# Tuning an antibody Fv against a Cro-like protein

The target is a small Cro-like protein, and the binder is an antibody Fv of 226 residues.

Target sequence: MTFNVNRLKAERIAANMTQEEVAERLGKKRTWYAKKESGITNVGVDDLAAIASVLNVTDVSIFFTKNVPETQHLYKKE

Starting Fv: VH: QVQLVQSGAEVKKPGASVKVSCKASGYIPPNFFIHWVRQAPGQGLEWMGYIFVFLGIAKYNEKFKGKATMTSDTSASTAYMELSSLRSDDTAVYYCAREEPKTRALAYWGQGTTVTVSS VL: DIVMTQSPSTLSASVGDRVTITCKASQSIDTKLAWYQQKPGKAPKLLISDASSLQSGVPSRFSGSGSGTEFTLTISSLQPDDFATYFCQQNFGVPLTFGQGTKLEIK

Predicted starting complex, target first:
Amino acid sequence: MTFNVNRLKAERIAANMTQEEVAERLGKKRTWYAKKESGITNVGVDDLAAIASVLNVTDVSIFFTKNVPETQHLYKKE
Amino acid sequence: QVQLVQSGAEVKKPGASVKVSCKASGYIPPNFFIHWVRQAPGQGLEWMGYIFVFLGIAKYNEKFKGKATMTSDTSASTAYMELSSLRSDDTAVYYCAREEPKTRALAYWGQGTTVTVSS
Amino acid sequence: DIVMTQSPSTLSASVGDRVTITCKASQSIDTKLAWYQQKPGKAPKLLISDASSLQSGVPSRFSGSGSGTEFTLTISSLQPDDFATYFCQQNFGVPLTFGQGTKLEIK
Repeated sequence: MTFNVNRLKAERIAANMTQEEVAERLGKKRTWYAKKESGITNVGVDDLAAIASVLNVTDVSIFFTKNVPETQHLYKKE
Repeated sequence: QVQLVQSGAEVKKPGASVKVSCKASGYIPPNFFIHWVRQAPGQGLEWMGYIFVFLGIAKYNEKFKGKATMTSDTSASTAYMELSSLRSDDTAVYYCAREEPKTRALAYWGQGTTVTVSS
Repeated sequence: DIVMTQSPSTLSASVGDRVTITCKASQSIDTKLAWYQQKPGKAPKLLISDASSLQSGVPSRFSGSGSGTEFTLTISSLQPDDFATYFCQQNFGVPLTFGQGTKLEIK
């Protein structure tokens, strides 16, 4: 399971919010949030809960995906 | 249904403090932001700030920094605003309001709390 | 701060009239504009969000339009219940700001 920064960006855009607006509502600088959304810094559990709340997301599992290459998906052995 | 119920009217002397409460009931969304808006007698609406009730993080209109202090009690779904060093020009109706999640427009309003500051 | 300027400040009209209230922002606010109705002694009531989205329970004679810096609230056929004060408000940036209000009076 990997954190999907593209889904984070998609949910922010769906909420019609800028990066600055999300950060401001959390009492943070825009750059703090921008680094989360770009993958430069990790999104910790508390950060994810706070960001999800601002974006009105109740199911944080939507931000996680399996990162499996398509060809390996068909032939992967466990 | 969403309702916001504010504490009752207050009459205070100059120099005193007042703490107004705003209790939300009904569905509480994850983006639970309570705004405070004042309206002096015969005047328009003036935004004072908001508080993110879940985390207790407030954003103030600079005009009211040092005058207003916003706090919250997440377990009670209640926001508070304390006004300090009251002056006669703090006489107003103080409203709390909650954002509509998608648009963040102020869709739900409390009944207002009248604060009268007189000697 | 983003200044919101309403016109007219007072509007006299008769039942059945079509009325238009305008709101101008001092900078572009995209469509982040709400309209509120307030009657004496009552809290404001949200009518329109995002410039043009009618709130549930608000009569269809109310409509909003505009983007950027200029916005309008229109009442297509004025009813007795519509005599009130109307405020626009931007939620594009902090501090959130209201227009000064437009008092709609019976002629």

The site spans helices and their adjoining loops. One part is charged, with Glu21, Glu24 and Arg25 on a helix following the Asn16 loop. The other is uncharged, comprising Leu26, the helical residues Ala50, Ser53 and Val54, and the loop from Asn56 to Thr58.

Binder residues are marked VH or VL and numbered sequentially along each chain; unmarked residues are the target's. Each trial mutates the best design so far, called the baseline. All structures and binding changes are computed predictions, not measurements.

## Trial 1: VH F33V/F52Y

According to the structural model, VH F33V/F52Y greatly decreases binding. In the baseline, VH Phe33 lies against Arg25, while VH Phe52 covers Leu26, Ser53 and Val54. The variant cannot be placed reliably on the target, so there are no new contacts to read, and either mutation could be responsible. Both are dropped.

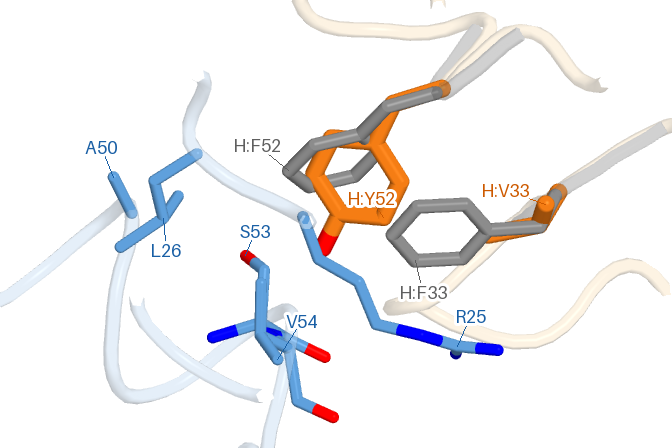
VH F33V/F52Y laid onto the baseline pose near Arg25, Leu26, Ser53 and Val54, with old side chains gray, new ones orange and target residues blue. These views use one predicted model apiece and draw its polar contacts as dashes; the description keeps to bonds found in a majority of the models.

## Trial 2: VH E99R/R104F

The VH E99R/R104F variant is predicted to bind far worse. VH Glu99 forms a salt bridge with Arg25; VH Arg104 pairs with Glu21 and hydrogen-bonds to the backbone of Ala15 and Asn16. The variant's pose is uncertain, but reversing one charge and removing another plausibly spoils the match to this helix. The baseline stays.

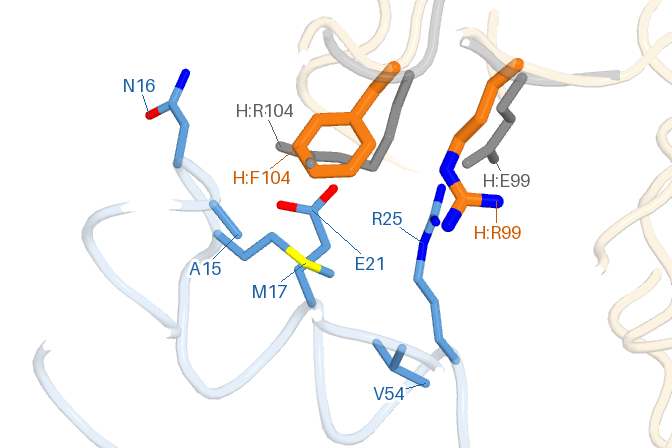
VH E99R/R104F laid onto the baseline pose near Ala15, Asn16, Glu21 and Arg25.

## Trial 3: VL K32R/V94T

In the modelled complex, VL K32R/V94T binds more favorably than the baseline. VL Arg32 preserves the lysine's salt bridge with Glu21 and hydrogen bond to the Asn16 backbone. VL Thr94 rests against Glu24 as valine did, but adds a hydrogen bond to it. That hydroxyl is an attractive explanation, though the mutations are not tested separately. Both carry forward.

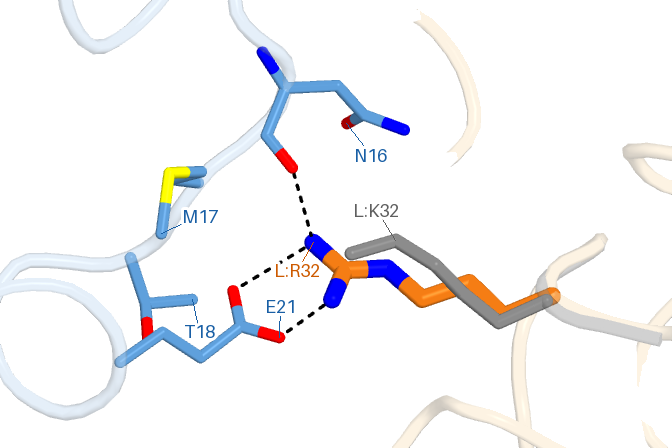
VL K32R beside Asn16, Met17, Thr18 and Glu21.

## Trial 4: VL F92Y

With VL F92Y, predicted binding is essentially flat against the baseline. Either ring only grazes Glu21, and the added hydroxyl apparently finds no useful partner. Phenylalanine stays.

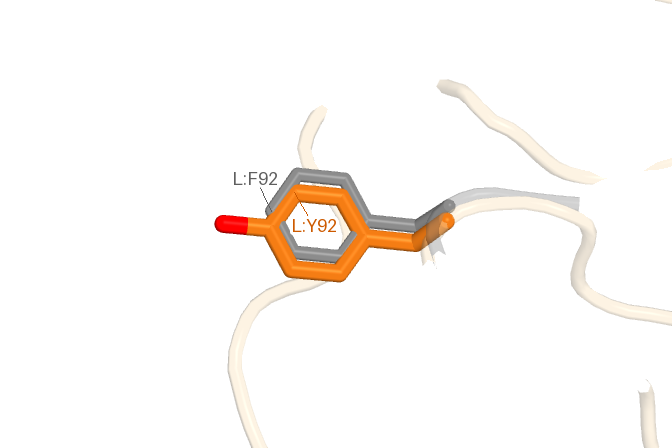
VL F92Y, with no target residue close enough to draw.

## Trial 5: VH I57E and VL R32T

The model has VH I57E with VL R32T sharply decreasing binding, and gives no dependable pose. Judging from the baseline, glutamate would put a charge where VH Ile57 meets the hydrophobic Leu26, while threonine cannot replace the salt bridge from VL Arg32 to Glu21. Either could be costly, and neither is kept.

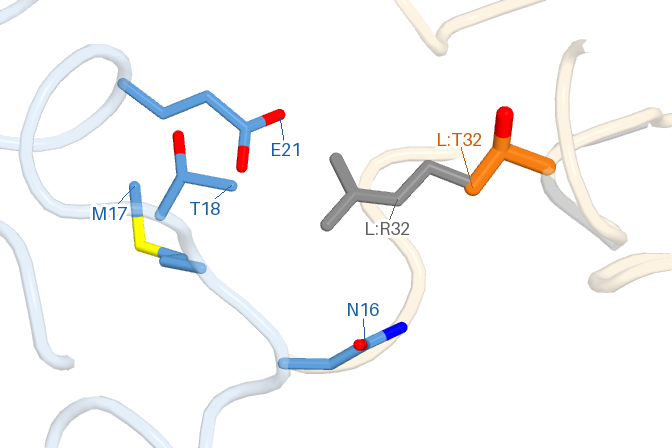
VL R32T laid onto the baseline pose near Asn16 and Glu21.

## Trial 6: VH F52N

The VH F52N variant is predicted to bind better. It trades the ring's contacts with Leu26, Ser53 and Val54 for a hydrogen bond to Ser53. CDR-H1 adjusts too: VH Pro30 shifts its packing from Ser53 to Val57, and VH Asn31 exchanges packing against Val54 for hydrogen bonds to the Val54 backbone and to Asn56. A smaller, polar residue seems to let the neighboring loop settle more favorably. This becomes the baseline.

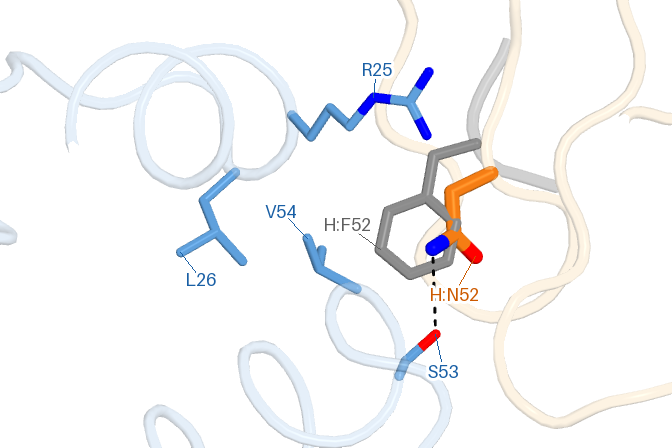
VH F52N beside Arg25, Leu26, Ser53 and Val54.

## Trial 7: VH P30N

In the computed complex, VH P30N binds about as favorably as the baseline. Proline sits against Asn56, Val57 and Thr58, its backbone bonded to Ser53. Asparagine keeps that bond and adds others, including to the Ala52 and Val57 backbones, but gives up some loop packing. The new bonds may only repay that loss and the cost of shedding water. Proline stays.

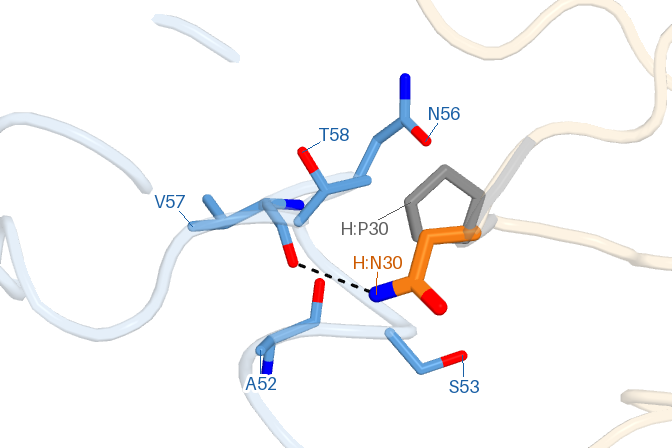
VH P30N beside Ala52, Ser53, Asn56, Val57 and Thr58.

## Trial 8: VH T103S

VH T103S leaves computed binding roughly level. Neither side chain makes lasting contact with the target, so the lost methyl group probably matters little. The baseline is unchanged.

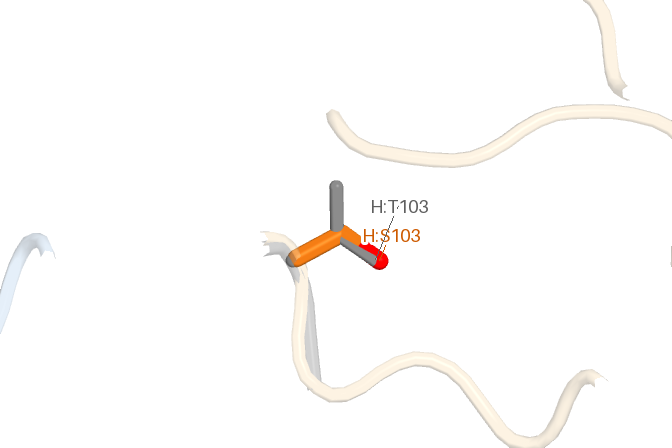
VH T103S, with no target residue near enough to show.

## Trial 9: VL T94K

According to the model, VL T94K decreases binding. Lysine replaces threonine's hydrogen bond to Glu24 with salt bridges to Glu21 and Glu24, but brings its positive charge close to Arg25. Elsewhere, VH Asn52 loses its bond to Ser53 and VH Arg104 its packing against Arg25. The repulsion and these losses apparently outweigh the new ion pairs, and threonine stays.

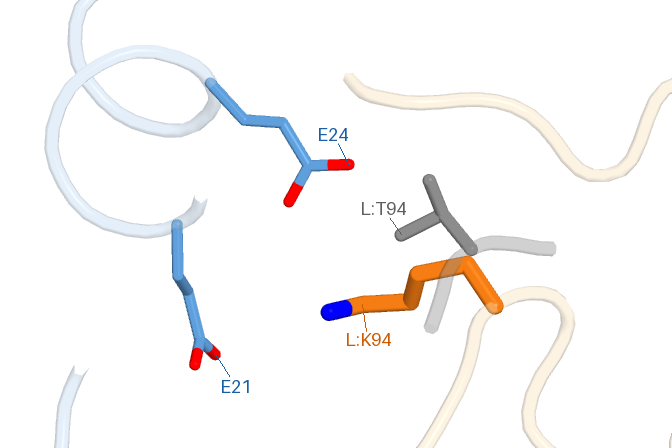
VL T94K beside Glu21 and Glu24.

## Trial 10: VH N31M

The VH N31M variant is expected to bind worse. VH Asn31 is hydrogen-bonded to Ser53, Val54 and Asn56, whereas methionine merely leans on Ser53. VH Pro30 also loses its bond to Ser53 and its packing with Asn56 and Val57, suggesting that the asparagine positions this stretch of CDR-H1. Asparagine is retained.

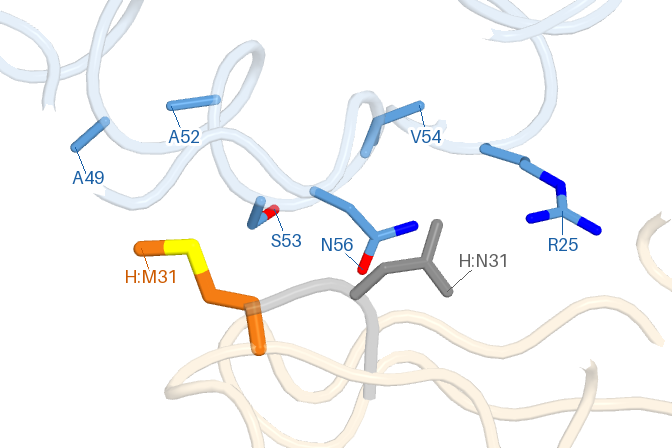
VH N31M beside Ser53, Val54 and Asn56.

## Trial 11: VH K59Y

In the modelled complex, VH K59Y binds far less favorably than the baseline. Tyrosine still lies against Glu24, but the lysine's salt bridge is gone, and a new hydrogen bond from VH Tyr50 to Glu24 does not compensate. Charge appears to be what counts here, and lysine stays.

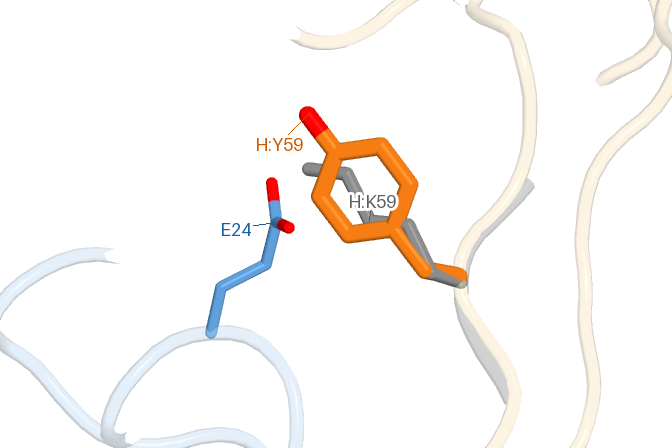
VH K59Y beside Glu24.

## Trial 12: VH F33V

With VH F33V, predicted binding is up against the baseline. Phenylalanine presses against Arg25 and Val54, while valine hardly reaches Arg25. VH Tyr50 now hydrogen-bonds to Arg25, perhaps because removing the ring makes room. VH Arg104 stops packing against that arginine, and VH Asn31 swaps its bond to Val54 for packing. The mutation carries forward.

Its poor showing in trial 1 may therefore reflect the accompanying VH Tyr52, or a need for the mutations adopted since.

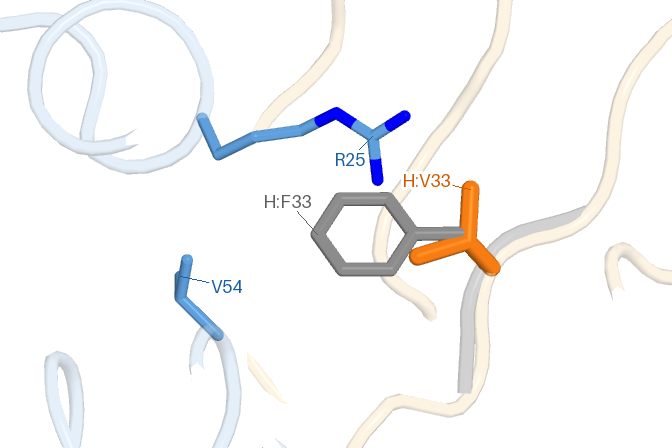
VH F33V beside Arg25 and Val54.

## Trial 13: VH L55N/K102N

The model indicates that VH L55N/K102N greatly decreases binding. VH Leu55 covers Ala50 and Ser53; asparagine leaves that patch and only brushes Arg25, while VH Pro30 loses its packing along Asn56 to Thr58. VH position 102 skims Ala14 to Asn16 with either side chain. Losing the leucine is thus the likelier cause, though it is not isolated. Both mutations are dropped.

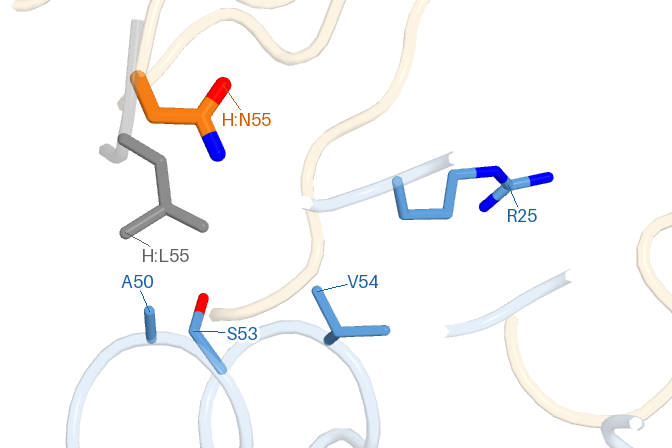
VH L55N beside Arg25, Ala50, Ser53 and Val54.

## Trial 14: VH P29S/N31R

The VH P29S/N31R variant is predicted to bind worse. VH Ser29 gains a hydrogen bond to Asn56, which proline scarcely contacts. VH Arg31 bonds to the Val54 backbone, but loses asparagine's backbone pairing with Ser53 and approaches the like-charged Arg25. Repulsion, a looser loop or both could explain the result. The baseline stays.

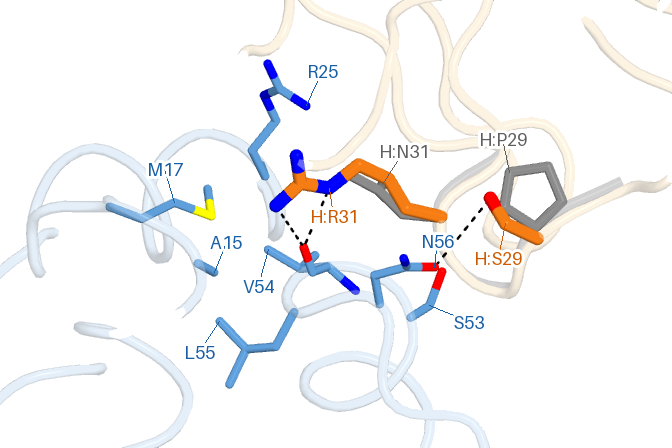
VH P29S/N31R beside Arg25, Ser53, Val54 and Asn56.

## Trial 15: VH P30A/I57L

In the computed complex, VH P30A/I57L binds about as favorably as the baseline. VH Ala30 gives up packing with Val57 and Thr58, but its backbone keeps the bond to Ser53 and adds another to Asn56. VH Leu57 meets Leu26 as isoleucine did. The pair seems tolerated but is not adopted.

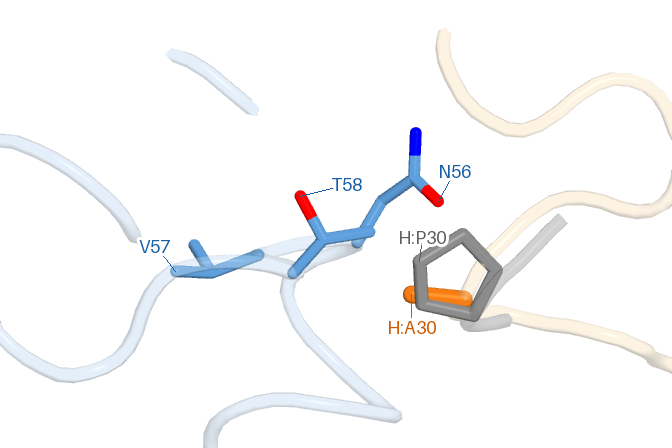
VH P30A beside Asn56, Val57 and Thr58.

## Trial 16: VH P29N

With VH P29N, predicted binding is down against the baseline. Both residues only graze Asn56, so direct contacts do not explain it. VH Asn31 does lose its packing against Val54, hinting that proline's rigidity helps shape the loop. Proline stays.

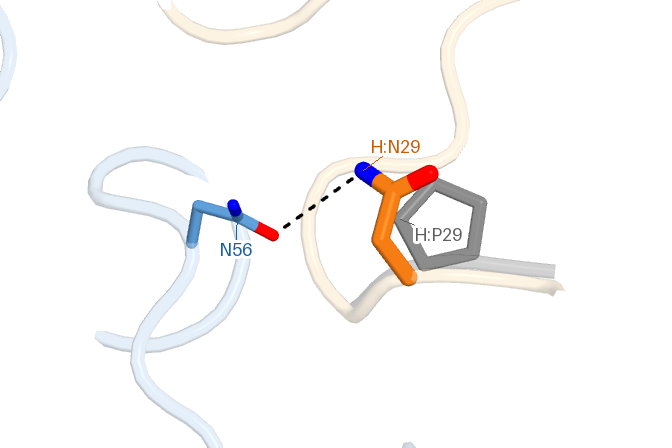
VH P29N beside Asn56.

## The final design and what the target wants

The best design is that of trial 12, carrying VH F33V/F52N and VL K32R/V94T. It is predicted to bind far better than the start, and its interface is modelled with confidence.

Final Fv: VH: QVQLVQSGAEVKKPGASVKVSCKASGYIPPNFVIHWVRQAPGQGLEWMGYINVFLGIAKYNEKFKGKATMTSDTSASTAYMELSSLRSDDTAVYYCAREEPKTRALAYWGQGTTVTVSS VL: DIVMTQSPSTLSASVGDRVTITCKASQSIDTRLAWYQQKPGKAPKLLISDASSLQSGVPSRFSGSGSGTEFTLTISSLQPDDFATYFCQQNFGTPLTFGQGTKLEIK

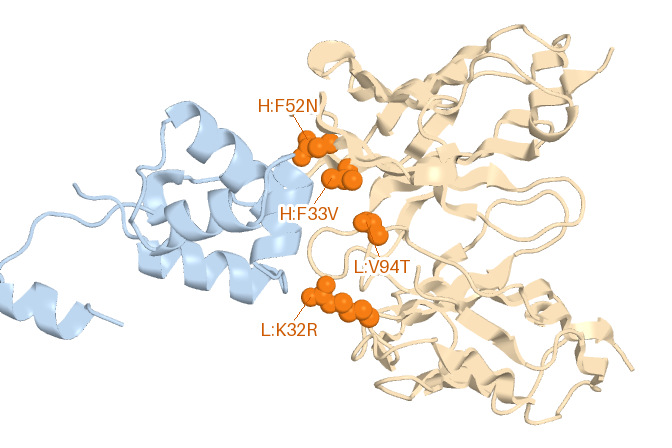
The final complex, with the target pale blue, the binder pale orange and the side chains of VH F33V/F52N and VL K32R/V94T as orange spheres.

Along the charged helix, the predictions favor well-placed complementary partners: VH Lys59 and the small hydroxyl-bearing VL Thr94 for Glu24, VL Arg32 for Glu21, and VH Glu99 and VH Tyr50 for Arg25. VH Arg104 and VL Arg32 also bond to the backbone around Asn16. Among these charges, the case for VH Lys59 is clearest, since the others are changed only in pairs.

On the uncharged side, they favor compact hydrogen-bonding residues, VH Asn31 and VH Asn52, around Ser53, and probably aliphatic ones at VH 55 and VH 57 against Ala50 and Leu26. Valine is preferred at VH 33 alongside VH Asn52, and proline at VH 29. VH 30, VH 103 and VL 92 tolerate the substitutions tried.

The predictions disfavor extra positive charge near Arg25, removal of the existing salt bridges, and long side chains at VH 31. An added hydrogen bond or salt bridge is no guarantee of a predicted gain, so each should be weighed against what the rest of the interface gives up.